A site built from loops and helix ends is awkward to bind, because exposed backbone needs hydrogen-bond partners while the greasy side chains beside it need covering. That was the problem for a 76-residue minibinder against a ferritin/DPS domain-containing protein from Planctomycetota. All structures and substitution effects below came from computational prediction, not measurement.

Target sequence: MDAGSVKIVQQLIAMGSGSLLQYVSESSPYSADPAQAAIQRLLAIAHEERDEVARLTRLMQKMRERPPKIGSYPSHFTTMNFVTLDYLVPKLITEHEKEVAQISVALSQLDDEDAQKTVQTYLDMKRRHLEVLKDLVSSKPPAAAA

Starting binder: SGELEKKGRKLYERLKKDPRVKGLFALVLPDSVIINVRSLDPKSLKEIVEEVEKENKKIKMKIKIKGDRATITLRN

Each design was made from the best one so far, called the template. Residues belong to the binder unless marked as the target's.

## Design 1: Gly23Arg, Ile34Val

Gly23, in strand 1, had no steady contact, and Ile34, in strand 2, grazed target Ile39. The binder bearing both substitutions was predicted to outperform the start and became the template. Arg23 formed a salt bridge with target Glu26, while Val34 brushed target Gln36. The charge pair may have helped, but neither change was tested alone.

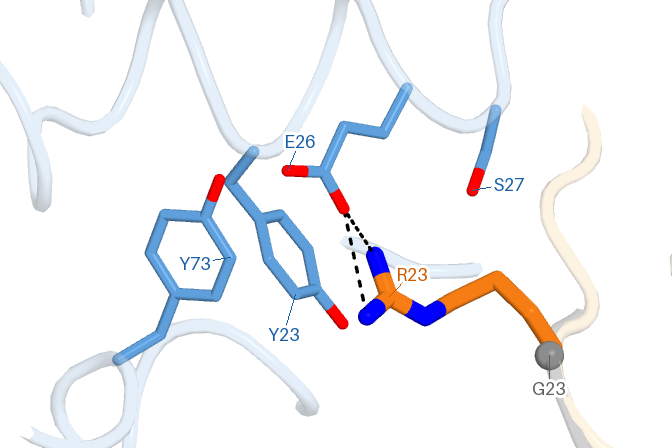
Gly23Arg near target Tyr23, Glu26 and Ser27, with the old residue gray, the new one orange and target residues blue. In every panel, a dashed line is a polar contact in that particular model; the text goes by what most predictions agree on, which may be fewer bonds.

## Design 2: Ala26Met

Ala26, in strand 1, made backbone hydrogen bonds with target Asn81 and Val83 and lay against target Phe82. Methionine was predicted to be very unfavorable for binding. No reliable pose emerged, probably because a long side chain could not fit where the backbones met.

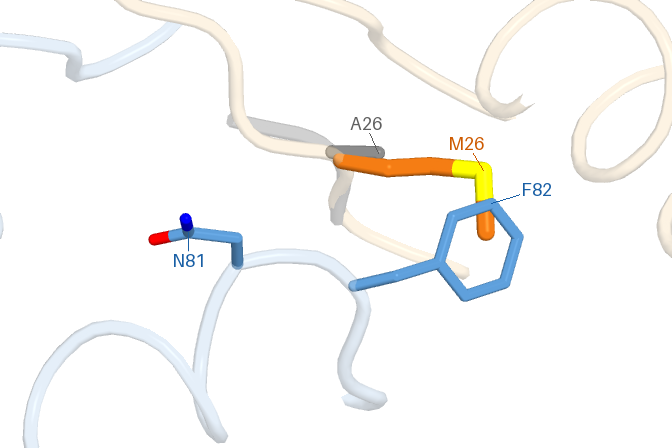
Ala26Met laid onto the template's pose, beside target Asn81 and Phe82.

## Design 3: Leu24Val, Arg69Phe

Leu24, in strand 1, grazed target Asn81, and loop residue Arg69 hydrogen-bonded to the backbone of target Glu26. The computed binding outlook was positive, and both were kept. Val24 still grazed the same residue, while Phe69 settled against target Pro29 and Tyr30. Packing ring against ring plausibly outweighed Phe25 losing touch with target Val24.

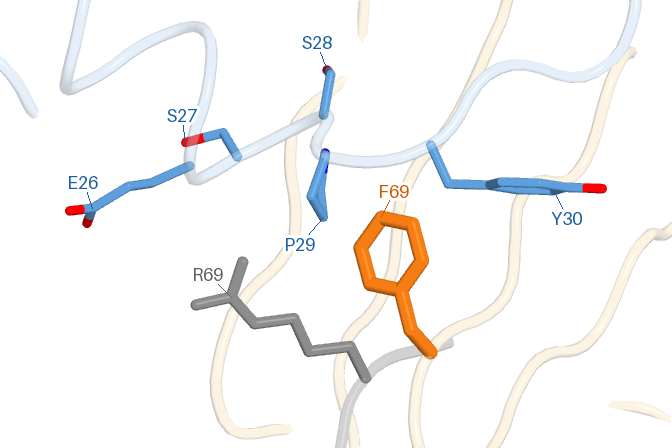
Arg69Phe beside target Glu26, Pro29 and Tyr30.

## Design 4: Glu3Lys, Tyr12Leu

In helix 1, Glu3 had no steady partner, while Tyr12 rested on target Asn81 and Phe82. This binder was predicted to fall far short of the template and could not be placed reliably. Losing the ring seemed the likelier cause, though the charge reversal could have contributed.

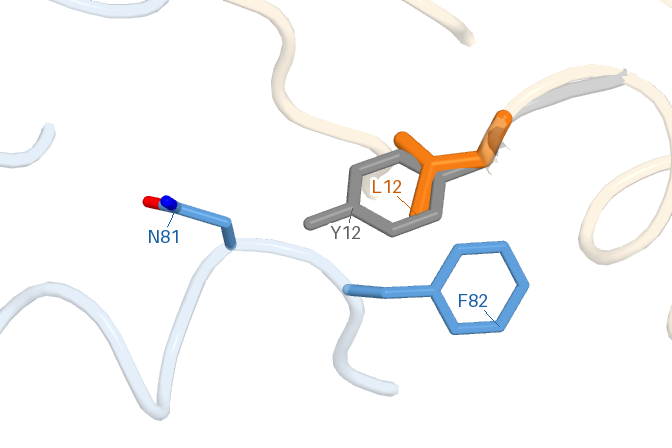
Tyr12Leu laid onto the template's pose, beside target Asn81 and Phe82.

## Design 5: Val28Ile, Val34Leu

Val28, in strand 1, touched target Phe82, Val83 and Thr84 and paired with the target backbone, while Val34 now leaned on target Gln36. The pair was modelled as unfavorable for binding. Ile28 kept the same contacts, whereas Leu34 only skimmed target Ile39. Either larger side chain may have fitted less well.

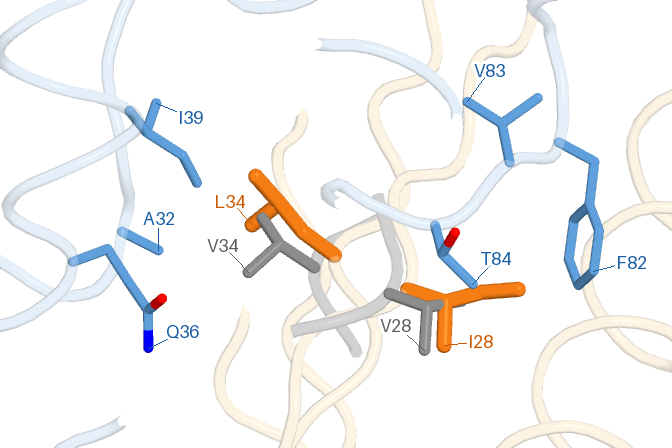
Val28Ile and Val34Leu among target Gln36, Ile39, Phe82, Val83 and Thr84.

## Design 6: Arg23Gln

Arg23 by now lay along target Tyr23 and Ser27, hydrogen-bonding to the serine. The predicted binding outlook for glutamine was negative. Gln23 scarcely reached target Tyr23, and Asn36 lost contact with target Ser28. Arginine's reach and hydrogen bonding apparently mattered even without the earlier salt bridge.

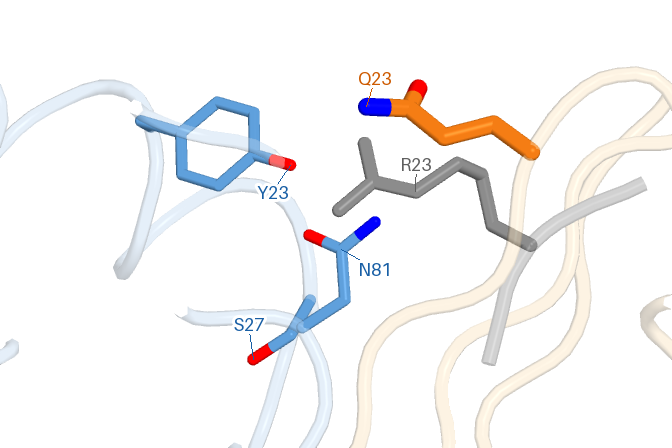
Arg23Gln beside target Tyr23, Ser27 and Asn81.

## Design 7: Arg9Tyr, Lys46Glu

Arg9, in helix 1, rested on target Phe82, and Lys46, in helix 2, had no steady contact. The binder bearing both was predicted to perform much like the template, which stayed. Tyr9 covered the same ring and Glu46 found no partner, consistent with an even trade.

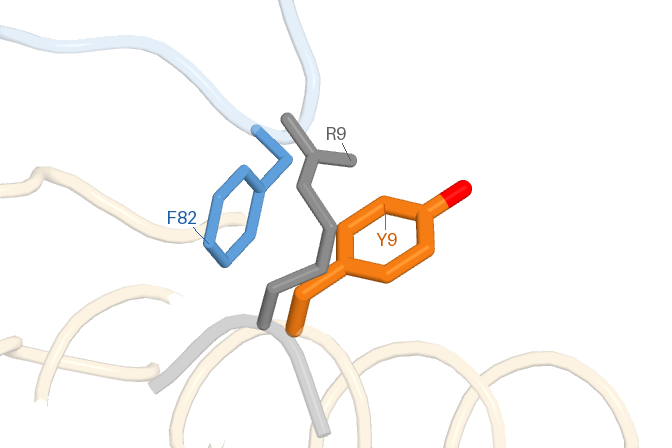
Arg9Tyr beside target Phe82.

## Design 8: Arg9Lys, Arg23Gly

Arg9 contacted target Phe82, and Arg23 engaged target Tyr23 and Ser27. Replacing both was computed to be strongly unfavorable for binding, leaving no dependable pose. Glycine removed a useful side chain, but the starting binder had docked with Gly23, so Lys9 may have shared the blame.

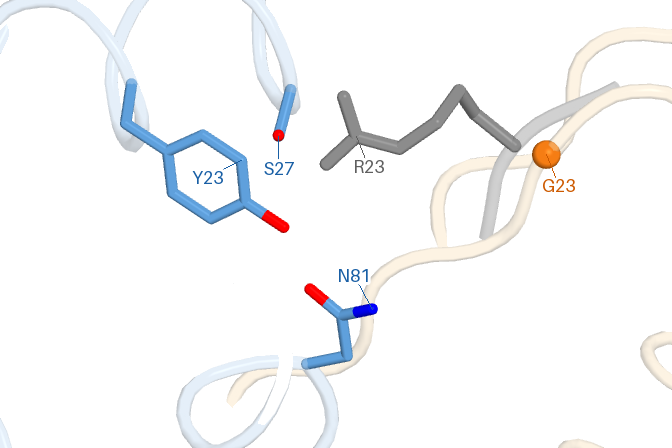
Arg23Gly beside target Tyr23, Ser27 and Asn81.

## Design 9: Arg9Tyr, Thr71Val

Arg9 still sat on target Phe82, and Thr71, in strand 4, hydrogen-bonded to the backbone of target Tyr30. The modelled binding outlook was positive, and both entered the template. Tyr9 stayed on target Phe82, and Val71 nestled against target Tyr30 and Ala32. Phe25 gained target Ser28, while Leu27 lost target Val83 and Leu85. The even result of design 7 hinted that valine's nonpolar packing made the difference, although Lys46Glu clouded that comparison.

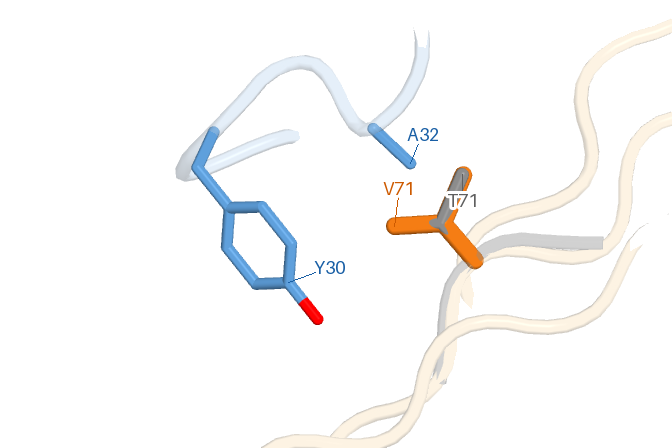
Thr71Val beside target Tyr30 and Ala32.

## Design 10: Glu5Thr, Tyr12Lys

Glu5 and Tyr12 both met target Phe82 from helix 1, with Tyr12 also touching target Asn81. This binder was predicted to underperform the template badly and had no trustworthy pose. A short threonine and a flexible, charged lysine probably covered the target's ring poorly.

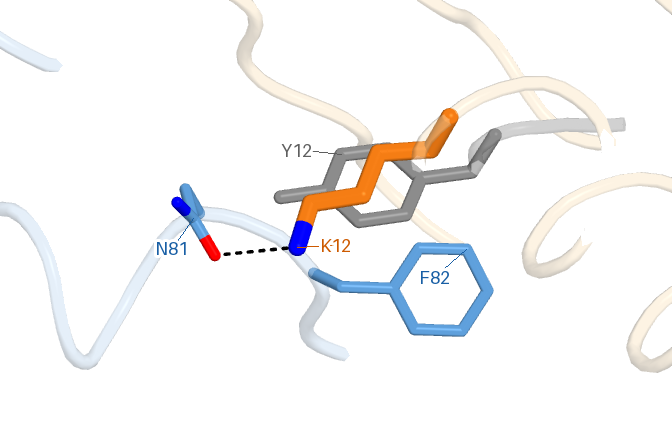
Tyr12Lys beside target Asn81 and Phe82.

## Design 11: Leu29Gln

Leu29, in strand 1, lay against target Gln36 and Leu85. Glutamine was predicted to be favorable for binding and was carried forward. It hydrogen-bonded to the backbone of target Ala35, and Phe25 picked up target Val83. An amide likely suited this exposed backbone better than a hydrocarbon did.

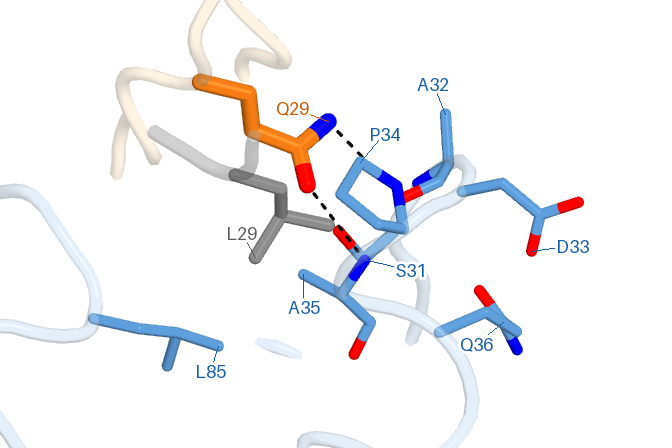
Leu29Gln near target Ala32, Ala35, Gln36 and Leu85.

## Design 12: Tyr12Leu, Lys57Pro

Tyr12 covered target Asn81 and Phe82, while loop residue Lys57 had no steady contact. The predicted binding outlook was strongly negative. Leu12 kept both neighbors, Pro57 gained none, and Arg23 lost a hydrogen bond to the backbone of target Tyr23. These small shifts hardly explained so large a drop, which could have reflected the missing ring or strain from proline.

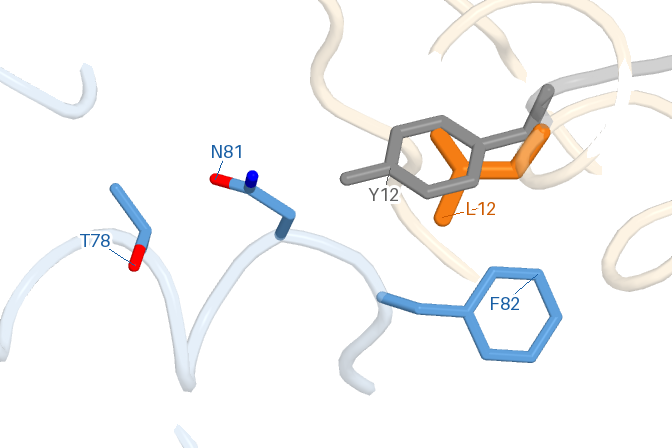
Tyr12Leu beside target Thr78, Asn81 and Phe82.

## Design 13: Val24Met, Val28Ala

Val24 grazed target Asn81, and Val28 spanned target Phe82, Val83 and Thr84. The binder bearing both substitutions was predicted to trail the template. Met24 only brushed target Ser27 and Asn81. Ala28 kept its backbone bond to target Val83 but packed against target Phe82 alone. New contacts from Phe25, Leu27 and Val33 apparently did not compensate.

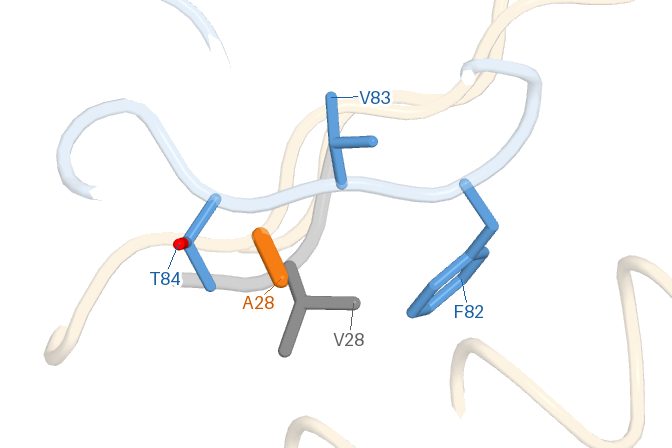
Val28Ala beside target Phe82, Val83 and Thr84.

## Design 14: Tyr9Thr, Arg23Lys

Tyr9 lay on target Phe82, and Arg23 hydrogen-bonded to target Ser27 and the backbone of target Tyr23. The pair was modelled as highly unfavorable for binding, with no reliable placement. Threonine offered less surface than tyrosine, and lysine lacked arginine's forked hydrogen-bonding head, so either could have been responsible.

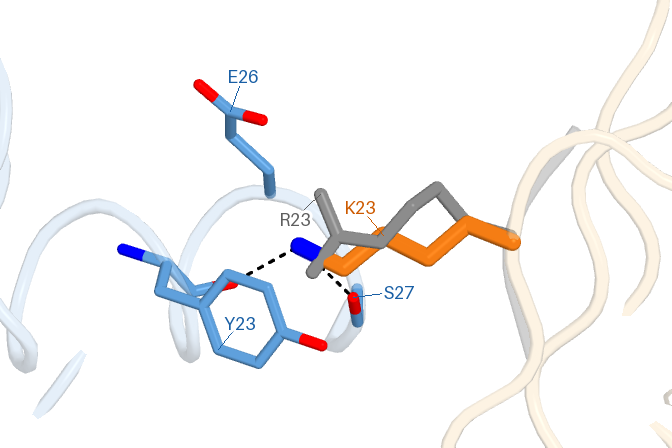
Arg23Lys beside target Tyr23, Glu26 and Ser27.

## Design 15: Lys66Pro

Loop residue Lys66 leaned on target Tyr30. The computed binding outlook for proline was positive, and it joined the template. Pro66 kept that contact and Val34 gained target Ser31, although Arg23 lost its bond to the backbone of target Tyr23. Proline may have stiffened the loop while offering the tyrosine a compact nonpolar face.

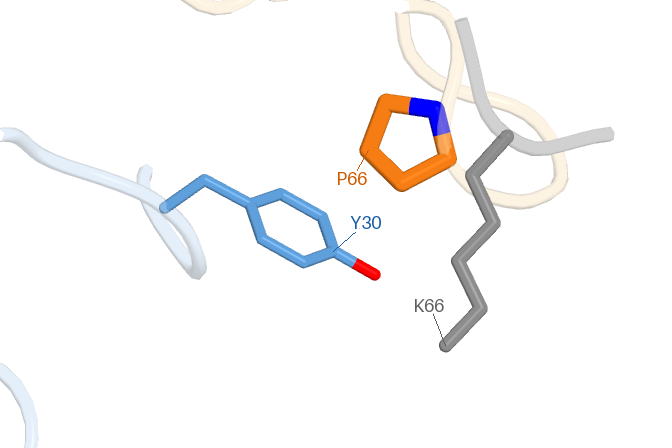
Lys66Pro beside target Tyr30.

## Design 16: Val33Asn, Pro66Val

Val33, in strand 2, skimmed target Phe82, and Pro66 rested on target Tyr30. This binder was predicted to do far worse than the template. Val66 retained its contact, while Asn33 had no steady one. Gln29 traded bonds to the backbone of target Ala32 and Ala35 for one to target Gln36, Val34 lost target Ser31, and Arg75 gained a salt bridge with target Asp33. A looser loop or a weakened strand may have shifted the interface.

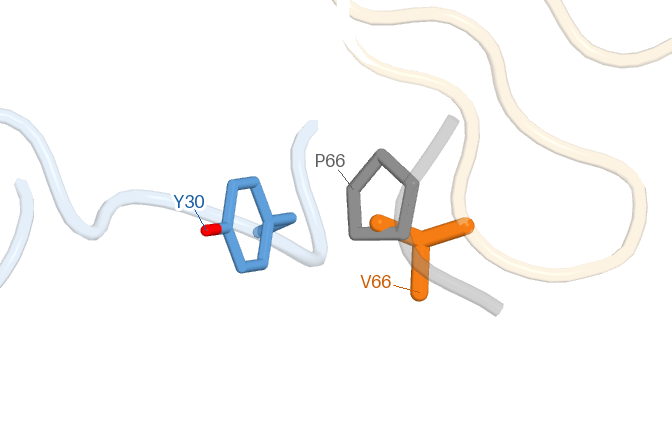
Pro66Val beside target Tyr30.

## The best design and its lessons

Design 15 was the overall best, with a confidently modelled interface and far better predicted binding than the start. It carried Arg9Tyr, Gly23Arg, Leu24Val, Leu29Gln, Ile34Val, Lys66Pro, Arg69Phe and Thr71Val.

Final binder: SGELEKKGYKLYERLKKDPRVKRVFALVQPDSVVINVRSLDPKSLKEIVEEVEKENKKIKMKIKIPGDFAVITLRN

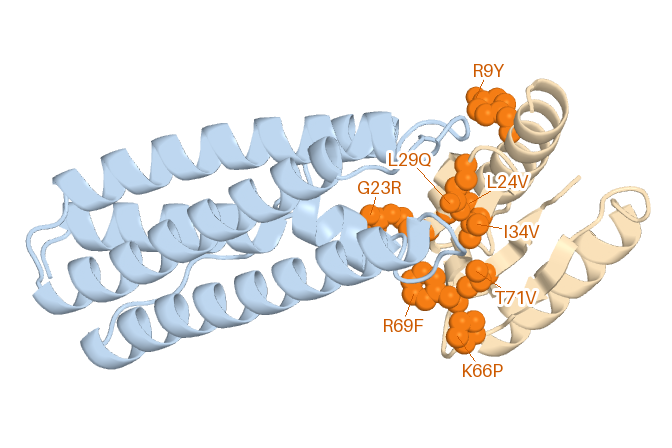
The final complex, with the target pale blue, the binder pale orange and side chains that differ from the start as orange spheres.

The predictions favored a strand paired with the backbone of target Asn81 and Val83, with small Ala26, medium-sized Val28, and hydrophobic Phe25 and Leu27 alongside. Glu5, Tyr9 and Tyr12 covered target Phe82. Position 9 also accepted arginine, but every design that replaced Tyr12 fared far worse, although each carried a second substitution.

Around target Pro29 and Tyr30, the models preferred nonpolar Pro66, Phe69 and Val71, of which only the proline was tested alone. They also favored long hydrogen-bonding side chains, with Arg23 reaching target Ser27 and Gln29 reaching the backbone of target Ala32 and Ala35. They argued against bulk at position 26 and shorter side chains at 23 and, less certainly because those changes came in pairs, against resizing Val28 or removing the ring at 12.